# Designing a nanobody against a glutaredoxin domain-containing protein

The target is a glutaredoxin domain-containing protein from Bacillota.

Target sequence: MINKKVVFGSSMCPDCIVMKNELDKRGIKYLYLDINENLANLKKFLIFRENSAFDFAKKNGSIGIPAMVINDGEKIIFSIEEFDKLF

Starting nanobody, numbered sequentially along the chain: QLQLVESGGGLVQPGGSLRLSCEASGFTLSSYDMGWYRQAPGKQRELVAFITRSGTTVYADSVKGRFTISRDNAKNTVYLQMNSLRPEDTAIYYCATSERPTPGGGYEIGYWGKGTPVTVSS

Folding the sequences together gives this model.
Amino acid sequence: MINKKVVFGSSMCPDCIVMKNELDKRGIKYLYLDINENLANLKKFLIFRENSAFDFAKKNGSIGIPAMVINDGEKIIFSIEEFDKLF
Amino acid sequence: QLQLVESGGGLVQPGGSLRLSCEASGFTLSSYDMGWYRQAPGKQRELVAFITRSGTTVYADSVKGRFTISRDNAKNTVYLQMNSLRPEDTAIYYCATSERPTPGGGYEIGYWGKGTPVTVSS
């Protein structure tokens, strides 16, 4: 059951805008945390980034955003391709 | 000697229009995805509009329906048509190249332009 959705992103990130737009289009409620806006958001993101779901980003030297963290990390998804399966 | 040069900024009244240009020298824009960004004083830089090398576009919600990004690969130039301008659009506007160095990965910004200021005021 999906109760909590937190999206980590950045106002400079095209993929982040794509994910936000799709969530809004579907009427899905979420909390958006911009990691460039303040250090608290960045620190929360970095804690989740230790999750093995981010191994692709760590290996490739990328940030790993957008990242939608469901239920405090039960599932982490990185693209809208997963939305039909989840919503 | 690779650079992006923005032009077309200036002072305009609310409701007015401006067309920004971003011309590349030393490299070919057709090989890159491109973005227009803006930064108002005391604010973080934000993406305004993005266009892939294949022509797919993405817009920030705040400008959707008012701004149009386009590219002219023959002129090595990317444009931002800005209509129905509002005071909150006041910022320095930058163009930038982007690419995905890893398939399925995130975008990385390659080169920034120096910026062109836009002021929307009565």

All structures and binding effects described here are predicted by computer, not measured in a laboratory.

1. V58I + G104F leaves predicted affinity about level with the starting nanobody, which remains the template, the best design so far. In CDR2, Val58 rests against Ile17 and Val18 of a target helix, and the larger isoleucine also reaches the target's Pro14. Position 104, in CDR3, makes no lasting contact as either glycine or phenylalanine.

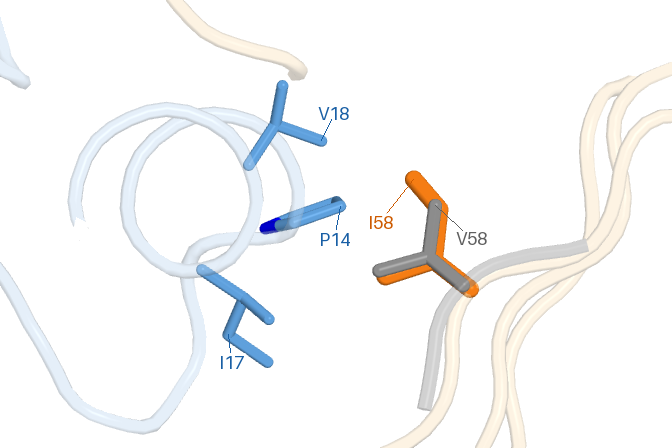
V58I beside target Pro14, Ile17 and Val18, with the old side chain in gray, the new one in orange and target residues in blue. The close-ups each come from a single predicted structure, whose polar contacts are dashed; only those that persist from model to model count as bonds in the text.

2. With Y59K + T102I, predicted affinity decreases. In the template, CDR2's Tyr59 grazes target Ile17 and Asn21, while CDR3's Thr102 leans on target Asn60. The variant cannot be placed reliably, so it is unclear whether the added charge or the loss of threonine's hydroxyl matters.

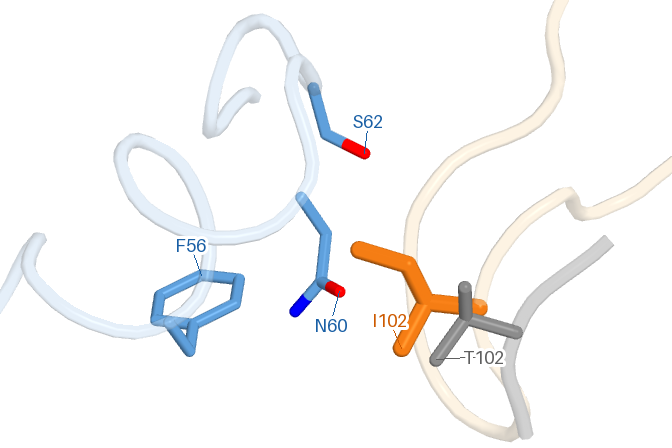
T102I with target Phe56, Asn60 and Ser62.

3. Y59Q + R100Y + T102N is strongly disfavored by the calculation, and no dependable binding geometry emerges. The template's Arg100, in CDR3, forms a salt bridge with target Asp15, which neutral tyrosine cannot replace. That loss is a plausible cause, although positions 59 and 102 change too.

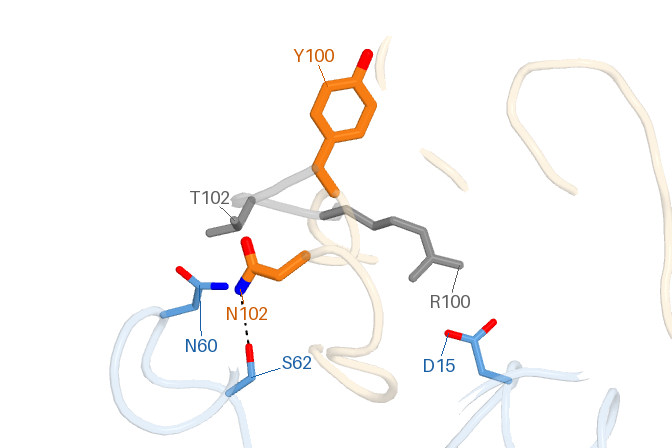
T102N and R100Y near target Asp15, Asn60 and Ser62.

4. V58I + G105L increases predicted affinity and becomes the template. Ile58 again adds contact with target Pro14. In CDR3, Gly105 only brushes target Asp15, whereas leucine settles against target Phe56, Asn60 and Ser62, and the binder's Thr102 loosens its contact with that asparagine. Since V58I brings no evident gain in design 1, the likelier contributor is Leu105, whose nonpolar side chain suits a phenylalanine neighbor.

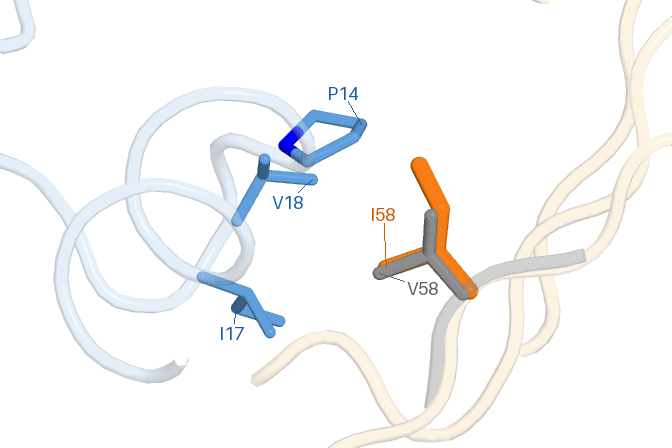
V58I with target Pro14, Ile17 and Val18.

5. For I58W + L105Y, predicted affinity decreases sharply. Large aromatics replace the aliphatic side chains facing target Ile17 and Phe56, respectively, and the resulting complex is uncertain. One or both rings may be too bulky for these sites.

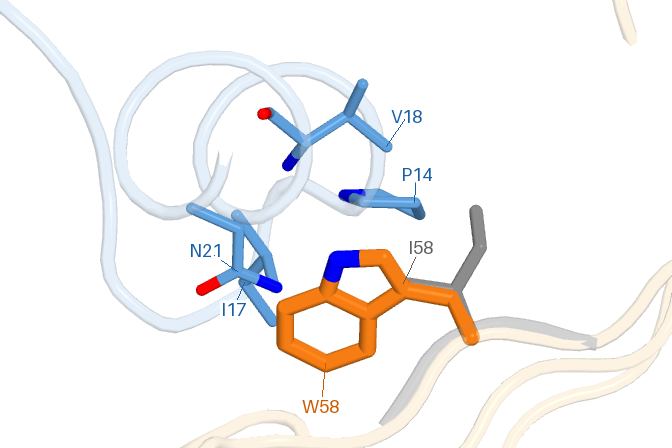
I58W, laid onto the template's pose, with target Pro14, Ile17, Val18 and Asn21.

6. F50M + I58L + L105I is heavily disfavored by the calculation, which finds no trustworthy placement. CDR2's Phe50 gives up the ring that lies against target Pro14, and positions 58 and 105 change their branching. All three stay hydrophobic, suggesting that shape matters at one or more of them.

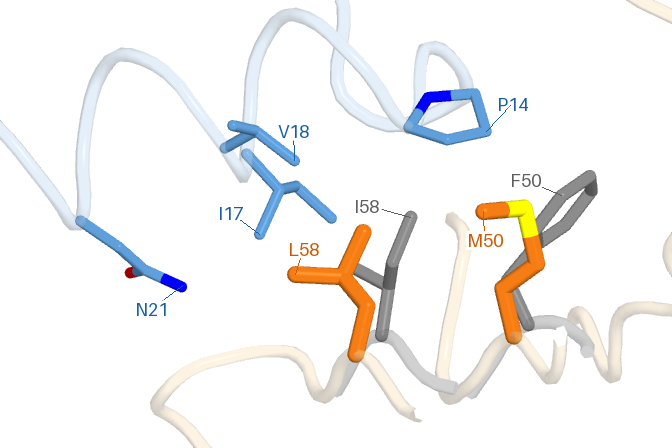
I58L and F50M beside target Pro14, Ile17, Val18 and Asn21.

7. F50D + I58Y + G106T brings a large decrease in predicted affinity, with no reliable new contacts to inspect. Aspartate would put a charge against the target's nonpolar Pro14, close to its acidic Asp15. Tyrosine adds bulk at 58, and threonine may restrict CDR3 where Gly106 skims target Asp15 and Ser62. Any of these could contribute.

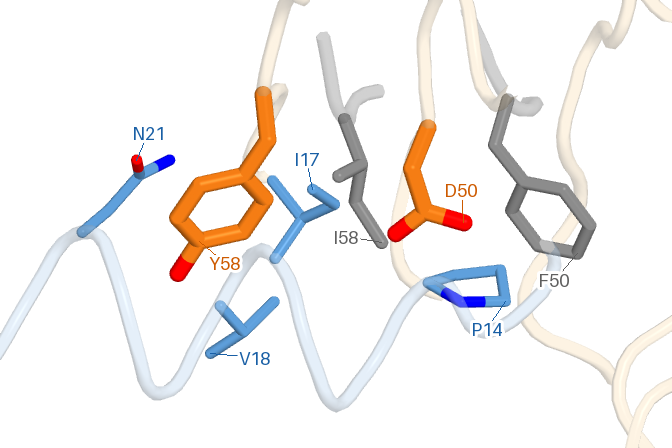
I58Y and F50D with target Pro14, Ile17, Val18 and Asn21.

8. F50W + I58Y + Y59L is disfavored by the calculation, and the nanobody sits differently on the target. Trp50 keeps the contact with target Pro14 and adds a hydrogen bond to Asp15. However, Tyr58 retains only Ile17 of isoleucine's target partners, and Leu59 loses tyrosine's faint contacts. The new bond apparently does not compensate for the altered fit.

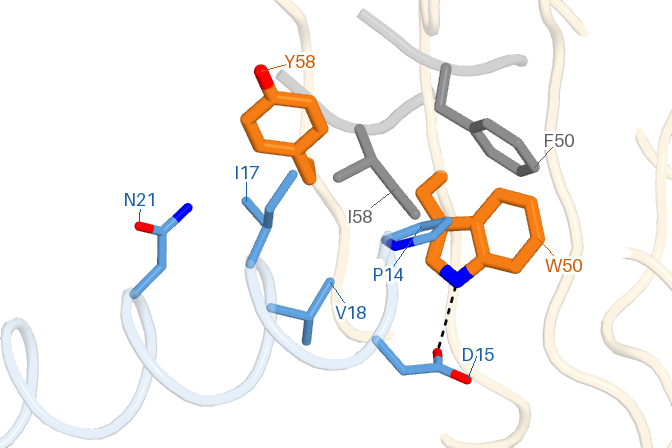
I58Y and F50W near target Pro14, Asp15, Ile17, Val18 and Asn21.

9. With Y107E + E108T in CDR3, predicted affinity decreases steeply and the binding mode is unresolved. The template's Tyr107 covers target Pro14 and Asp15, while its Glu108 hardly reaches target Gly61. Glutamate at 107 removes an aromatic surface and may be repelled by the target's aspartate.

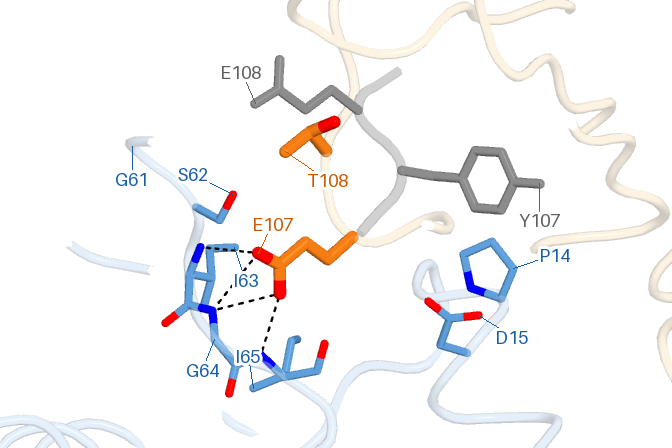
Y107E and E108T with target Pro14, Asp15 and Gly61 through Ile65.

10. R53T + S98A + T102G is favored by the calculation and is carried forward as the template. Positions 53 in CDR2 and 98 in CDR3 have no stable target contact before or after, and Gly102 loses threonine's marginal contact with target Asn60. Elsewhere, framework Tyr37 gains a hydrogen bond to the backbone of target Met12. The effect may be indirect, since contacts at the substituted positions do not explain it.

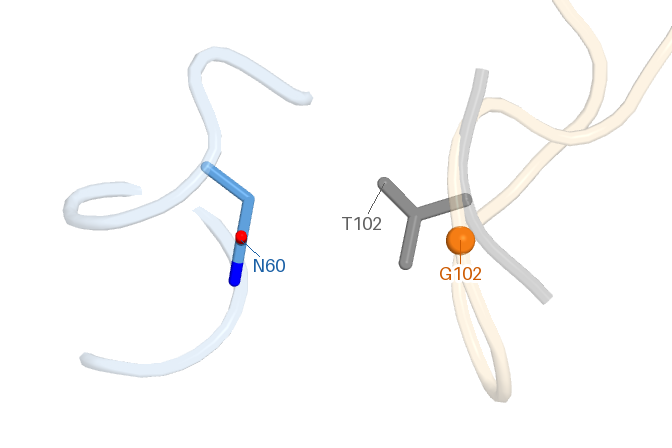
T102G beside target Asn60.

11. T56R + P101L + G104P greatly decreases predicted affinity. Arg56 in CDR2 just reaches target Val18, which threonine does not, and position 101 stays off the target. Pro104 actually sits more firmly against target Phe56 than glycine does. These contacts do not account for the decrease, but removing one proline and adding another could distort CDR3.

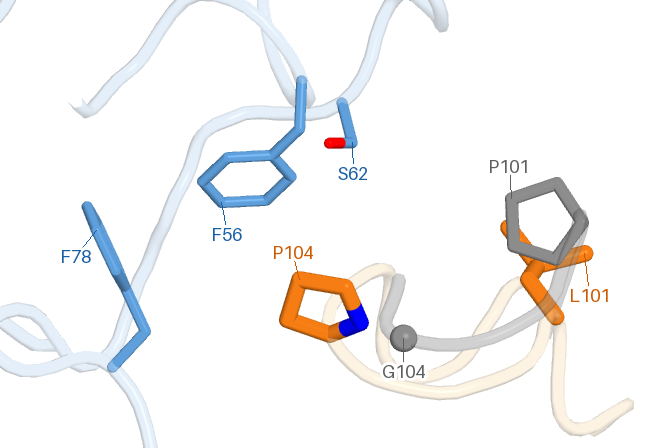
G104P and P101L with target Phe56, Ser62 and Phe78.

12. Y59P + Y107I is disfavored by the calculation. Ile107 meets target Pro14 and Asp15 as tyrosine does, and Pro59 keeps a light touch on target Ile17 but not Asn21. Farther away, framework Gln44 loses its hydrogen bonds to target Ser11 and Asp34, suggesting a disturbance that spreads beyond the substituted sites.

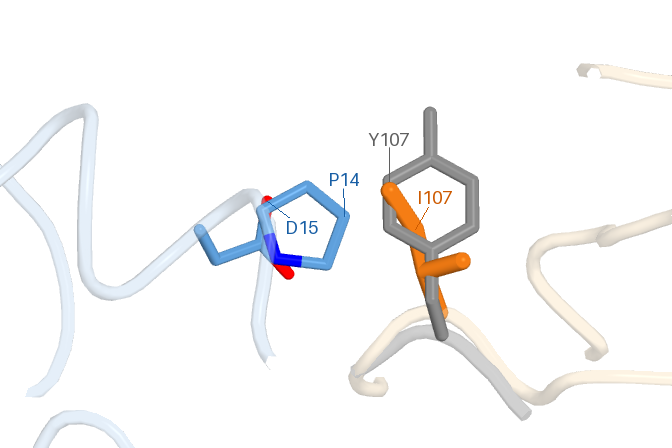
Y107I next to target Pro14 and Asp15.

13. Under F50L + G104A + L105D, predicted affinity decreases substantially and no convincing complex forms. The template's Leu105 lies against target Phe56 and Asn60, and burying a charged aspartate there would probably be costly. Losing the ring at 50 or glycine's flexibility at 104 could also count.

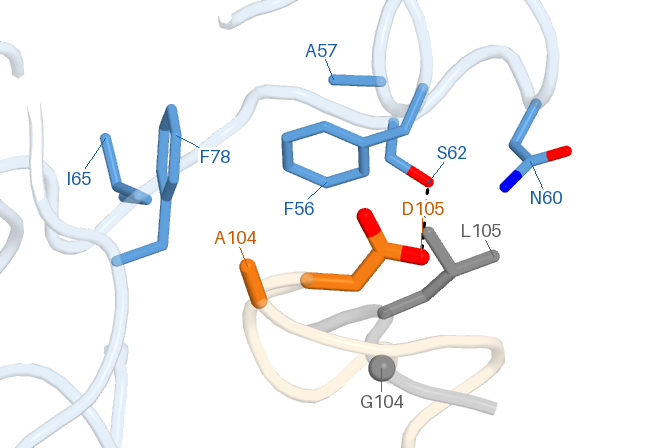
L105D and G104A with target Phe56, Ala57, Asn60, Ser62, Ile65 and Phe78.

14. L105W + Y107T + E108L decreases predicted affinity. Trp105 contacts target Asn60 and Ser62 but lacks leucine's contact with Phe56. Thr107 keeps target Pro14 and lets go of Asp15, while position 108 remains unengaged. The binder's Pro103 now meets target Ser79, and its Gly104 forms backbone hydrogen bonds with target Gly64 and Ile65, but these gains seem insufficient to offset the lost packing.

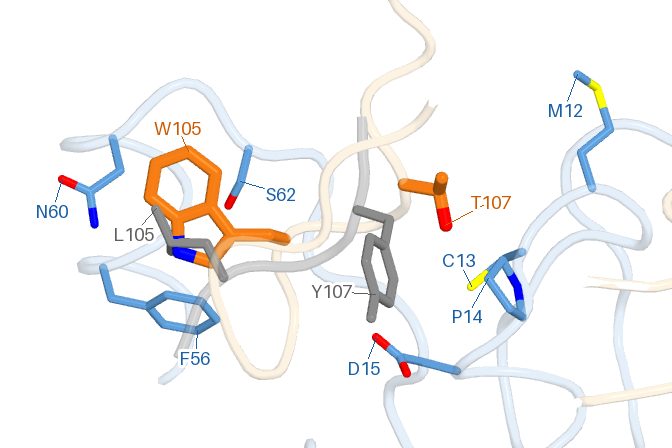
L105W and Y107T with target Met12 through Asp15, Phe56, Asn60 and Ser62.

15. With F50Y + T53I + E99K, predicted affinity increases, giving a new template. Tyr50 preserves the ring against target Pro14, and positions 53 and 99 make no persistent contact before or after. Elsewhere, Gly104 gains backbone hydrogen bonds to target Gly64 and Ile65, Arg100 takes over from Tyr107 against target Pro14, and framework Asp61 is no longer near the like-charged target Asp24. The binder's Tyr37 loses its hydrogen bond. This rearrangement may explain the gain, but no single substitution can be credited.

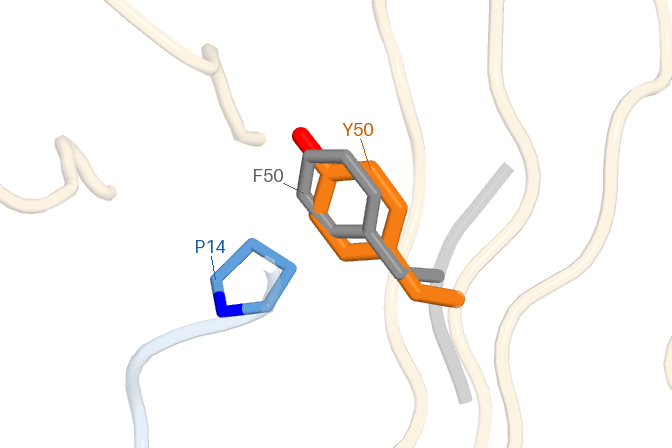
F50Y beside target Pro14.

16. Y50N + G104D + L105G is strongly disfavored by the calculation, leaving the nanobody's placement in doubt. It removes both the ring on target Pro14 and the leucine against target Phe56, Ala57, Asn60 and Ser62. Aspartate may also struggle to adopt the conformation that lets Gly104 pair with the target's backbone.

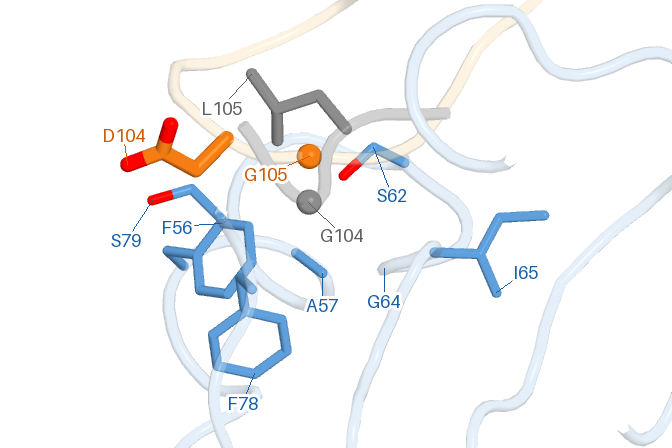
G104D and L105G with target Phe56, Ala57, Ser62, Gly64, Ile65, Phe78 and Ser79.

Design 15 is the best overall, with predicted affinity far above the start. It accumulates the substitutions of designs 4, 10 and 15, which amount to F50Y + R53I + V58I + S98A + E99K + T102G + G105L, and its interface is modelled with confidence.

Final sequence: QLQLVESGGGLVQPGGSLRLSCEASGFTLSSYDMGWYRQAPGKQRELVAYITISGTTIYADSVKGRFTISRDNAKNTVYLQMNSLRPEDTAIYYCATAKRPGPGLGYEIGYWGKGTPVTVSS

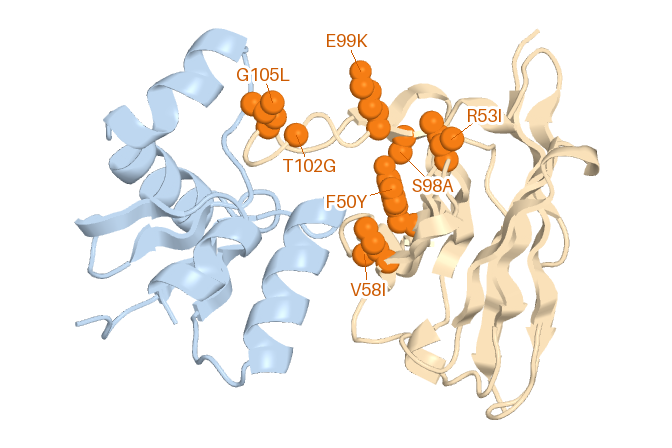
The final complex, with the target in pale blue, the binder in pale orange and side chains that differ from the start as orange spheres.

The predictions favor a binder that holds the target's Ser11 to Val18 stretch while CDR3 reaches across to the Phe56 to Ile65 region. The framework supplies much of the first grip. Its Tyr37, Leu47 and Trp112 gather around target Met12, its Gln44, Arg45 and Leu47 hydrogen-bond to target Ser11, and Gln44 also bonds to target Asp34. These positions are never varied, so their importance is inferred from structure alone.

In CDR2, the favored designs have phenylalanine or tyrosine at 50, against target Pro14, and isoleucine or valine at 58, against target Ile17 and Val18. In CDR3, they have arginine at 100 for target Asp15, leucine at 105 for the patch around target Phe56, and tyrosine at 107, which ends up against target Met12 and Cys13. Glycines at 104 and 106 pair their backbones with the target's loop around Ile65.

The calculations argue against acidic residues at binder positions 50, 105 and 107, nonaromatic residues at 50 and 107, large aromatics at 58 and 105, and replacing Tyr59. Each of these changes comes in combination with others, so they are trends in the predictions rather than isolated effects.